Client: The target is a DUF2293 domain-containing protein: MKAPTNRRRAIAKALTTLLPLAPYADIEKIRADAGRAHLHNLPPSISVWLATIAHIRHVHTDYEKLLAEGYDRDSARFFVIEQTNIVLTRWRATRLLDSDEEEE

The starting nanobody, numbered sequentially along its chain, is: QLQLVESGGGLVQPGGSLRLSCEASGFGYGEILSGWYRQAPGKQRELVAYIISKRDITYADSVKGRFTISRDNAKNTVYLQMNSLRPEDTAIYYCAKVILGGDGEFEFYWGKGTPVTVSS

The two are predicted to dock like this:
Amino acid sequence: MKAPTNRRRAIAKALTTLLPLAPYADIEKIRADAGRAHLHNLPPSISVWLATIAHIRHVHTDYEKLLAEGYDRDSARFFVIEQTNIVLTRWRATRLLDSDEEEE
Amino acid sequence: QLQLVESGGGLVQPGGSLRLSCEASGFGYGEILSGWYRQAPGKQRELVAYIISKRDITYADSVKGRFTISRDNAKNTVYLQMNSLRPEDTAIYYCAKVILGGDGEFEFYWGKGTPVTVSS
């Protein structure tokens, strides 16, 4: 079953608000990921944010390369925070990952 | 093995306070969202609060100004401070976490729940 019409509409609105200058290919992937069933327990705007972070980390950072080189997941995630924010900034995103929020 | 264990629930009078804790074990630092949901008898599970970062916190309208979510990353623990409790806050409270795997797949985890009863 496709996601309900209201949820699909809310996802589309959240994408436009969050990522006004993201390339079409990236938006299409993020939209699909945000609509997956296992995220339906979250508000649509949060599903979009999580899908955005996941996509950028996987596709636009060194995260997978670092894992292949033997870094553990925690180190790889830490090292790509800045790379992720550079992409978000280029896309004129309305939210950034805040490294202060890691508190350690 | 990934586990979430809630604690801090119980019986409290209206106007009282409780602090719920959710201790995570087996999780790495791949967590991107922590939250609290609740389910009252006969109702759907509903979002109460979530935290992505210190500046990215959201509350359900029904709990704004009364509940505060916070986390202690050093202890892998998320808290829900519940003040000015009302009978309609009676529910089983569930901790939830969303983890991003190394292949880009989301994983959603729930605790077993901690019951909260607000009654005179």
């Amino acid at each position: 079953m496709k996601a309900p019409t209201n949820r699909r509409r809310a996802i589309a609105k959240a994408l436009t608000t969050l990522l006004p200058l993201a390339p079409y290919a990236d938006i299409e992937k993020i939209r699909a990921d945000a609509g997956r069933a296992h995220l339906h327990n979250l508000p649509p705007s949060i599903s979009v944010w999580l899908a955005t972070i996941a996509h950028i980390r996987h596709v636009h950072t060194d995260y997978e390369k670092l894992l292949a080189e033997g870094y553990d997941r925690d180190s790889a995630r830490f090292f790509v925070i800045e790379q992720t924010n550079i992409v978000l900034t280029r896309w004129r995103a309305t939210r950034l990952l805040d490294s202060d929020e890691e508190e350690e | 093995q990934l586990q979430l264990v809630e604690s801090g629930g119980g019986l409290v009078q209206p106007g009282g306070s409780l602090r719920l804790s959710c201790e995570a074990s087996g999780f790495g630092y791949g967590e991107i969202l922590s939250g609290w949901y609740r389910q009252a008898p006969g109702k759907q599970r509903e979002l109460v609060a979530y935290i992505i970062s210190k500046r990215d916190i959201t509350y359900a309208d029904s709990v704004k100004g009364r509940f505060t979510i916070s986390r202690d990353n050093a202890k892998n623990t998320v808290y829900l401070q519940m003040n000015s409790l009302r009978p309609e806050d009676t529910a089983i409270y569930y901790c939830a976490k969303v983890i991003l795997g190394g292949d880009g797949e989301f994983e959603f985890y729930w605790g077993k729940g901690t019951p909260v009863t607000v009654s005179s």

Consultant: All structures and mutation effects here are inferred from computational predictions, not measured.

Client: What do Y29H and I32L, both in CDR1, do in the first round?

Consultant: Predicted binding is about the same, so the starting design remains the parent. The binder's Leu32 rests against target Leu50 just as Ile32 does, a conservative hydrophobic swap. Its His29 loses the backbone hydrogen bond that Tyr29 makes with target Arg77 and only grazes Asp74. The pose also shifts, and binder Ile52 leaves target Trp49.

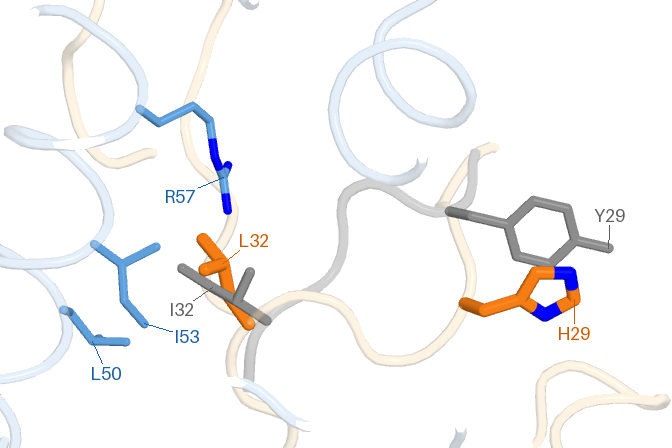
Y29H and I32L near target Leu50, Ile53 and Arg57, with the old binder laid onto the new pose, old side chains gray, new ones orange and target residues blue. Dashes in these pictures mark polar contacts in a single prediction; the discussion ignores those that don't recur across predictions.

Client: What about L100E in CDR3?

Consultant: It is predicted to improve binding, and becomes the parent. The binder's Leu100 lies against target Ala54 and Arg57. Glutamate keeps the Ala54 contact while adding a salt bridge to Arg57, a hydrogen bond to His58 and a backbone hydrogen bond to Arg73. A carboxylate probably suits this basic, polar patch better than a hydrocarbon does.

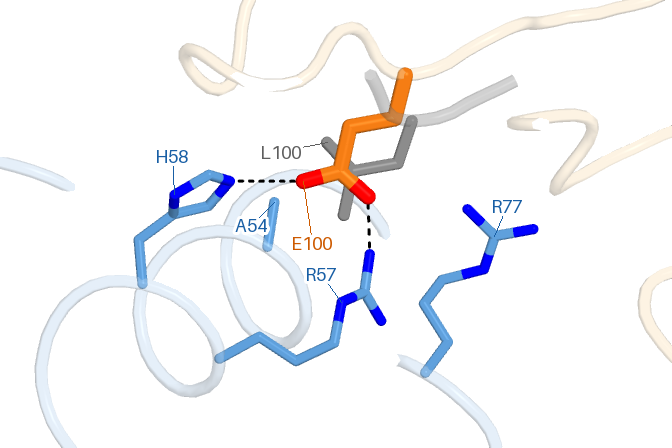
L100E with target Ala54, Arg57, His58 and Arg77.

Client: And D56F in CDR2?

Consultant: Predicted binding hardly changes, and the parent keeps Asp56. That aspartate forms a salt bridge with target Arg95, whereas phenylalanine packs against Ile46, Trp49 and Arg95. Elsewhere, binder Phe106 loses touch with target Ala51 and Ala54, so gains and losses may cancel.

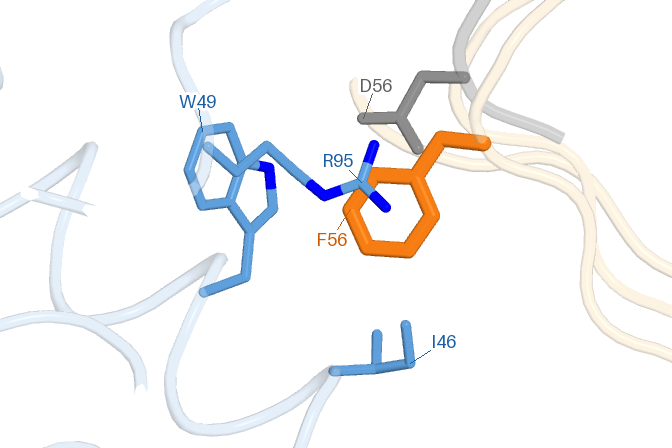
D56F with target Ile46, Trp49 and Arg95.

Client: How does G28D in CDR1 fare?

Consultant: It is predicted to bind about as well as the parent and is not kept. The binder's Gly28 only brushes target Asp74, and an aspartate here puts like charges close together without finding a favorable partner.

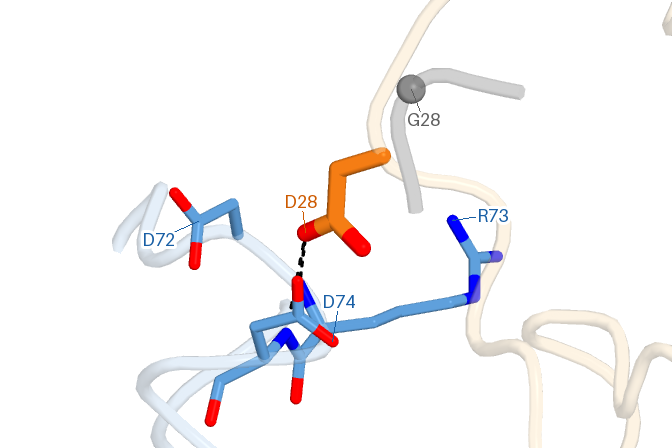
G28D with target Asp72, Arg73 and Asp74.

Client: What happens with D56P?

Consultant: This mutation is predicted to destabilize the complex, so it is dropped. Proline gives up the salt bridge to target Arg95 and makes no lasting contact in return. It also constrains the backbone, which may contribute. New packing of binder Tyr29 against target Phe78 and Ile81 apparently fails to compensate.

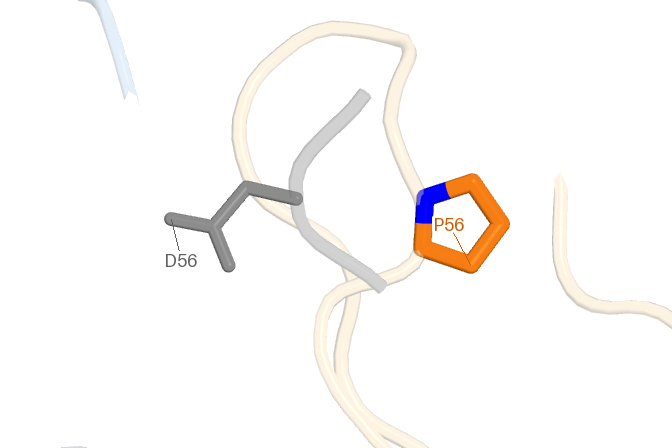
D56P, with the old binder laid onto the new pose.

Client: The next round combines K54R in CDR2 with G101D and F106L in CDR3. What follows?

Consultant: The design is predicted to bind better, and all three carry forward. The binder's Arg54 hydrogen bonds to the backbone of target Glu101, where lysine contacts Glu103. Binder Asp101, like the glycine, only skims target Arg73. The smaller Leu106 keeps a backbone hydrogen bond to target His38 and packing with Leu39 and Leu50, but no longer reaches Ala51 or Ala54. Binder Leu33 and Val98 also settle onto target Leu50. That repacking may help, though no mutation can be credited alone.

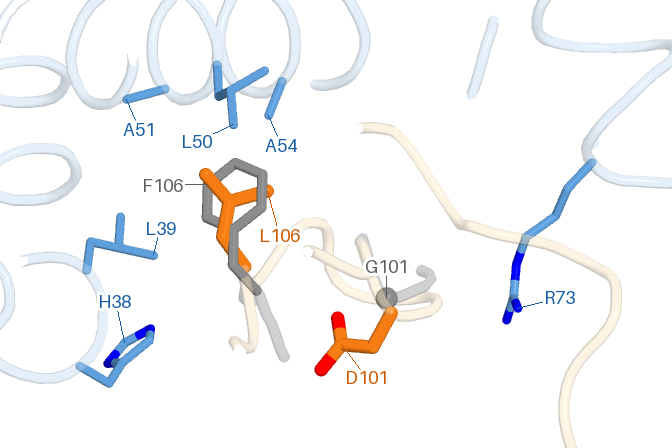
F106L and G101D with target His38, Leu39, Leu50, Ala51, Ala54 and Arg73.

Client: What about D103N and E105D in CDR3?

Consultant: They leave predicted binding essentially unchanged, and the parent stays. Binder position 103 hardly meets target His58 with either residue. The shorter Asp105 loses the salt bridge from binder Glu105 to target Arg36, which suggests that this bridge contributes little.

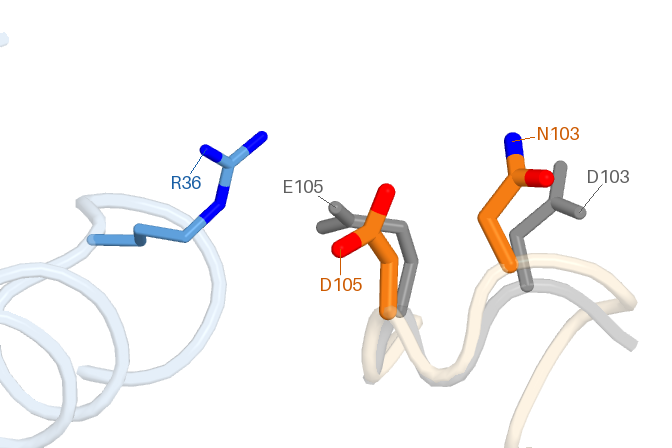
E105D and D103N with target Arg36.

Client: And R55N in CDR2, with E100L and G102E in CDR3?

Consultant: Together they are predicted to impair binding, so none is kept. The binder's Asn55 trades a salt bridge with target Asp98 for a hydrogen bond. Its Leu100 packs against target Ala54 and Arg57 but forfeits glutamate's bridges to Arg57 and Arg77 and its hydrogen bond to His58. Binder Glu102 does gain a bridge to target Arg73. Given the earlier L100E result, losing the carboxylate at 100 is a likely cause.

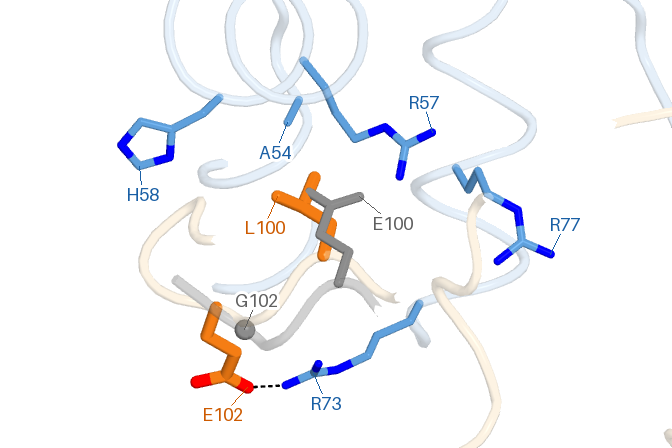
E100L and G102E with target Ala54, Arg57, His58, Arg73 and Arg77.

Client: D56F comes up again, on the current parent. How does it do?

Consultant: This time it is predicted to stabilize the complex, and it joins the parent. The exchange is the same: a salt bridge to target Arg95 gives way to packing against Ile46, Trp49 and Arg95, whose broad surfaces suit an aromatic ring. Now, however, no contacts are lost elsewhere, which may explain the difference. A mutation's value can depend on the sequence around it.

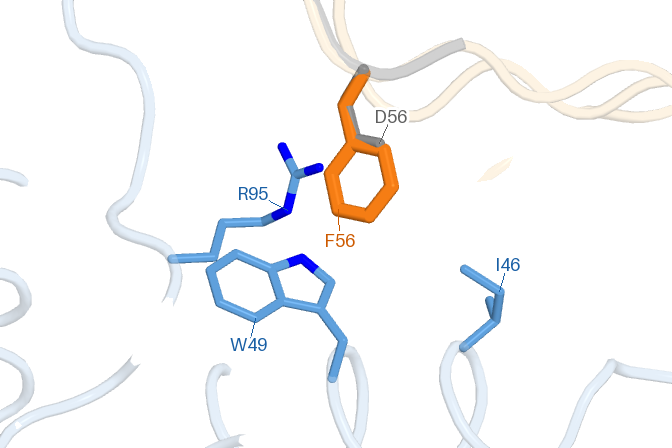
D56F beside target Ile46, Trp49 and Arg95.

Client: What comes of Y29E in CDR1, with D101F and G104S in CDR3?

Consultant: That variant is predicted to bind worse and is set aside. The binder's Glu29 packs against target Arg73, which tyrosine only brushes, while its Phe101 finds no stable partner and its Ser104 stays marginal. The pose shifts, separating binder Ile32, Leu33 and Tyr50 from target Leu50, Leu42 and Pro43, respectively. Those losses may outweigh the new contacts elsewhere, but the responsible mutation is unclear.

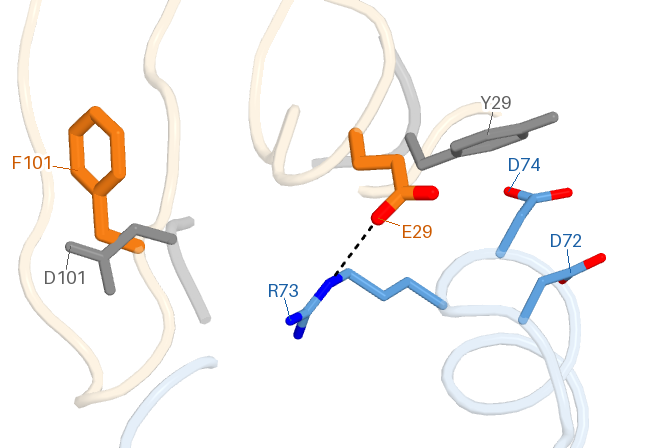
Y29E and D101F with target Asp72, Arg73 and Asp74.

Client: What does F56R do?

Consultant: It is predicted to impair binding, so the parent retains Phe56. Arginine still touches target Arg95 but loses the ring's contacts with Ile46 and Trp49. It also brings positive charges together, probably adding repulsion to the lost packing.

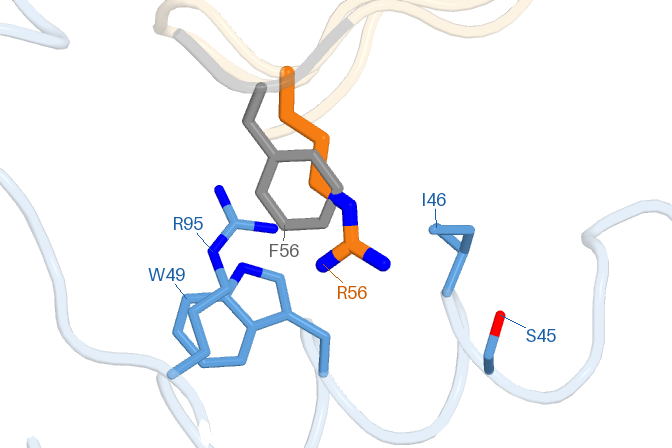
F56R with target Ser45, Ile46, Trp49 and Arg95.

Client: How about R55S in CDR2, with D103G and F108R in CDR3?

Consultant: The predicted result is a strongly destabilized complex, and the parent is unchanged. Binder Ser55 replaces salt bridges to target Asp98 and Asp100 with a hydrogen bond to Asp98, while binder position 103 remains peripheral. The binder's Arg108 hydrogen bonds to the backbone of target His38 but abandons phenylalanine's packing with Asn41 and Leu42. Binder Leu106 also comes off target Leu39. Disruption of this largely nonpolar patch is a plausible cause, though the round does not isolate it.

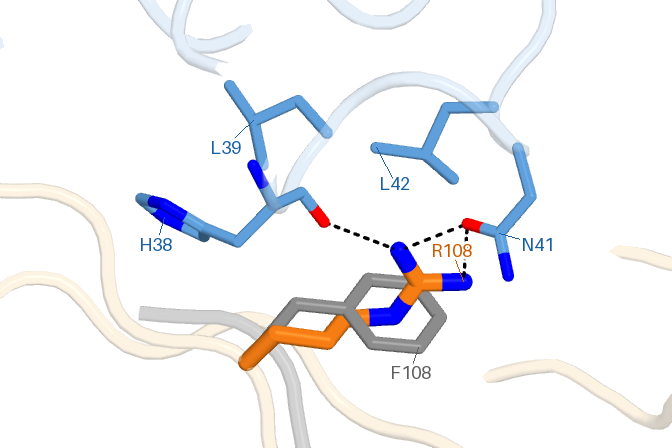
F108R with target His38, Leu39, Asn41 and Leu42.

Client: And F56K?

Consultant: It is predicted to bind far worse and is discarded. Like arginine, lysine loses target Ile46 and Trp49 and sets a positive charge beside Arg95. In addition, binder Leu33 and Tyr50 part from target Leu42 and Pro43, and binder Arg55 loses its bridge to target Asp98, perhaps explaining the larger penalty.

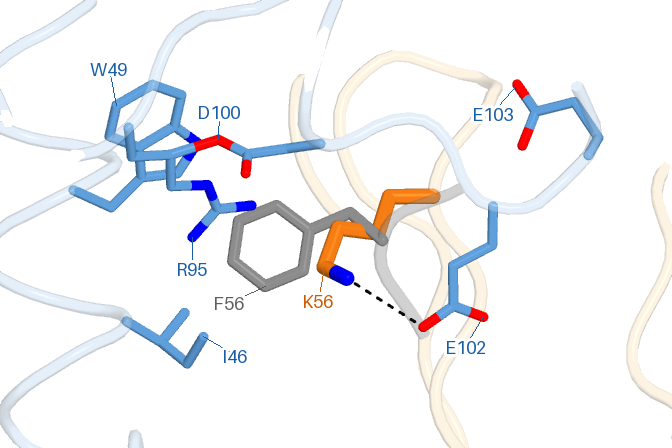
F56K with target Ile46, Trp49, Arg95 and nearby acidic residues.

Client: What about E31I in CDR1 with E107Y in CDR3?

Consultant: The pair is predicted to improve binding and is carried forward. The contacts do not explain why: before and after, binder position 31 merely grazes target Arg77, and binder position 107 does the same with target His38.

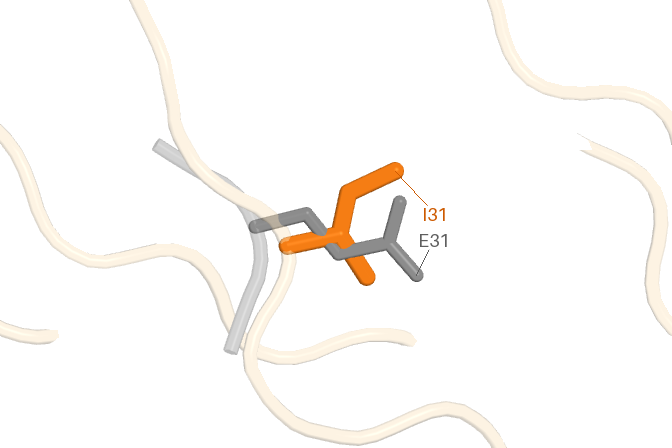
Close-up of E31I.

Client: How do S53R in CDR2 and E100M in CDR3 turn out?

Consultant: They are predicted to impair binding severely, and neither is kept. The variant has no reliable modelled pose, so its contacts cannot be read. In the parent, Ser53 scarcely reaches target Asp98, while binder Glu100 bonds with target Arg57 and His58. Methionine cannot supply that salt bridge, but the bulky new arginine could also be responsible.

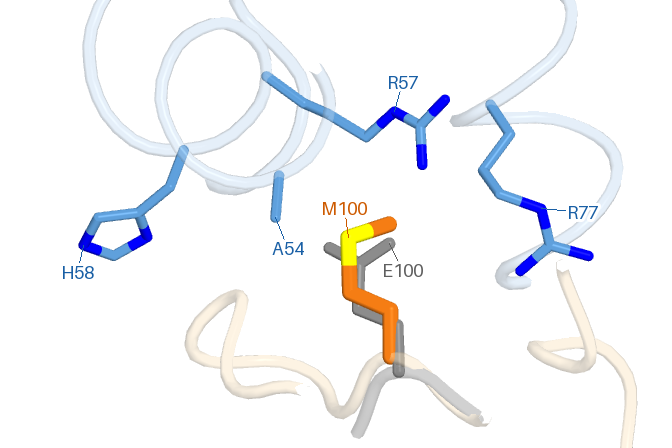
E100M with target Ala54, Arg57, His58 and Arg77.

Client: What if G28D is paired with G102D in CDR3?

Consultant: This combination is predicted to stabilize the complex and becomes the parent. Where the glycines make little or no contact, both aspartates form salt bridges with target Arg73. Binder Arg54 also gains a bridge to target Glu103. Charge complementarity probably helps. G28D alone is neutral on an earlier parent, which hints at a role for G102D without proving it.

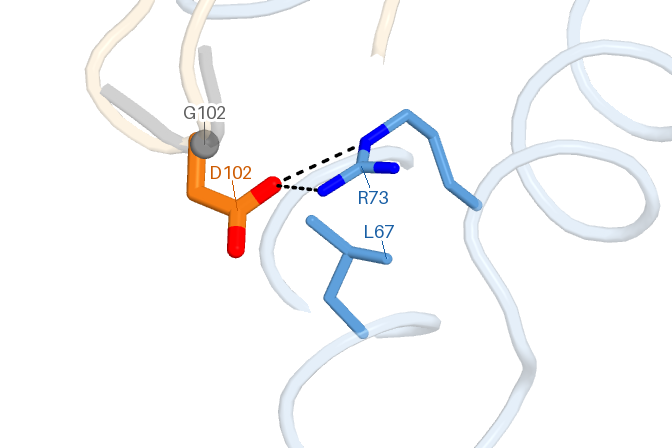
G102D with target Leu67 and Arg73.

Client: And Y107I with F108Y, both in CDR3?

Consultant: The design is predicted to bind much worse, so both are dropped. Local contacts reveal little: binder position 107 still skims target His38, and Tyr108 lies against target Asn41 and Leu42 as phenylalanine does. Farther away, binder Asp28 and Arg54 lose their bridges to target Arg73 and Glu103. The added hydroxyl or the branched isoleucine may alter how the loop sits, but that is conjecture.

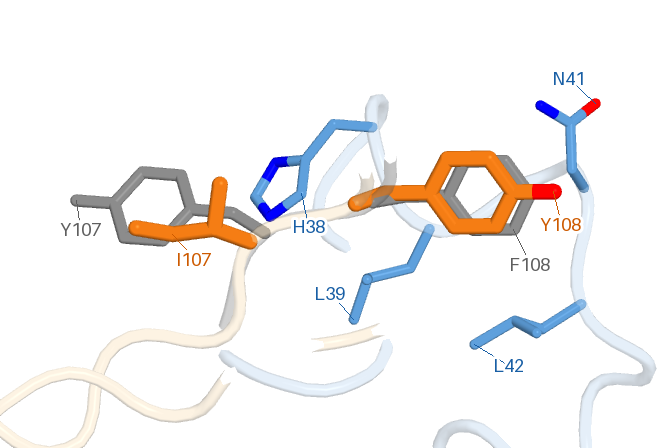
F108Y and Y107I with target His38, Leu39, Asn41 and Leu42.

Client: What does Y29F in CDR1 do?

Consultant: It makes no appreciable difference to predicted binding, and the parent keeps Tyr29. A backbone hydrogen bond to target Arg73 fades to a glancing contact, suggesting that neither this bond nor the tyrosine hydroxyl matters much.

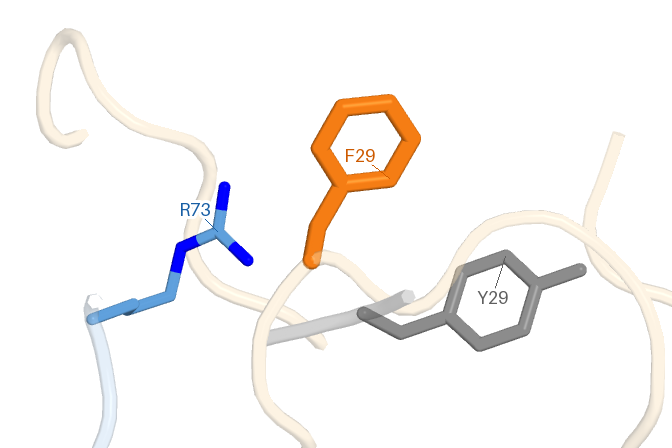
Y29F with target Arg73.

Client: What about G30V in CDR1, R55S and T58G in CDR2, and I99V in CDR3?

Consultant: The set is predicted to improve binding and is kept. Binder Val30 packs against target Arg73 and Arg77, which glycine hardly reaches. Binder Ser55 hydrogen bonds to target Asp98, replacing arginine's bridge to target Glu102. Binder positions 58 and 99 have no consistent contact either way. Elsewhere, binder Arg54 gains a bridge to target Asp100, while binder Asp28 loses its bridge to target Arg73. The valine packing may help, but credit belongs to the group.

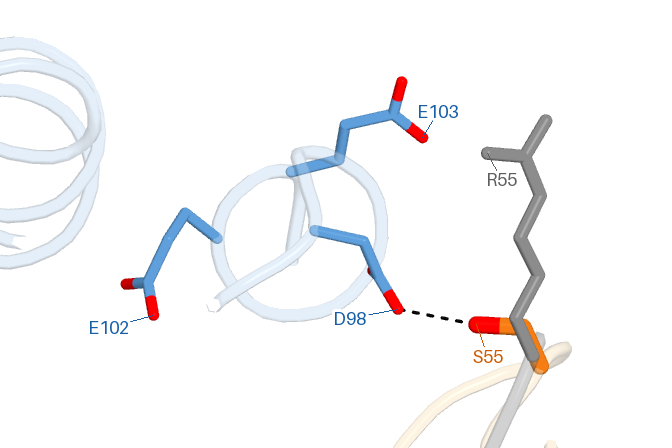
R55S with target Asp98, Glu102 and Glu103.

Client: Which design comes out best overall?

Consultant: That one, which has a confidently modelled interface and is predicted to bind far better than the start. It carries G28D, G30V, E31I, K54R, R55S, D56F, T58G, I99V, L100E, G101D, G102D, F106L and E107Y.

Its sequence is: QLQLVESGGGLVQPGGSLRLSCEASGFDYVIILSGWYRQAPGKQRELVAYIISRSFIGYADSVKGRFTISRDNAKNTVYLQMNSLRPEDTAIYYCAKVVEDDDGELYFYWGKGTPVTVSS

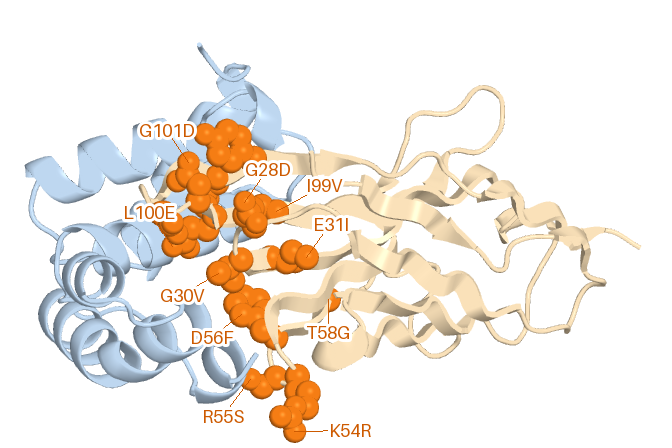
The whole final complex, with the target pale blue, the binder pale orange and side chains that differ from the start as orange spheres.

Client: So what does this target want from a binder?

Consultant: The predictions favor a hydrophobic center with complementary charges around it. The binder's Ile32, Leu33, Ile52, Val98 and Leu106 cover target Leu50, and binder Phe108 lies over target Asn41 and Leu42. At binder position 56, they favor an aromatic ring against target Ile46, Trp49 and Arg95.

The target's basic patch of Arg57, Arg73 and Arg77 appears to want acidic partners: most clearly glutamate at binder position 100 and, on evidence from combined mutations, aspartate at 102. Binder Arg54 supplies the opposite charge for target Asp100 and Glu103.

The predictions argue against proline or a positive charge at binder position 56. They also caution against replacing the binder's Glu100 with a nonpolar residue or altering its Phe108, although the variants that do so carry other mutations too.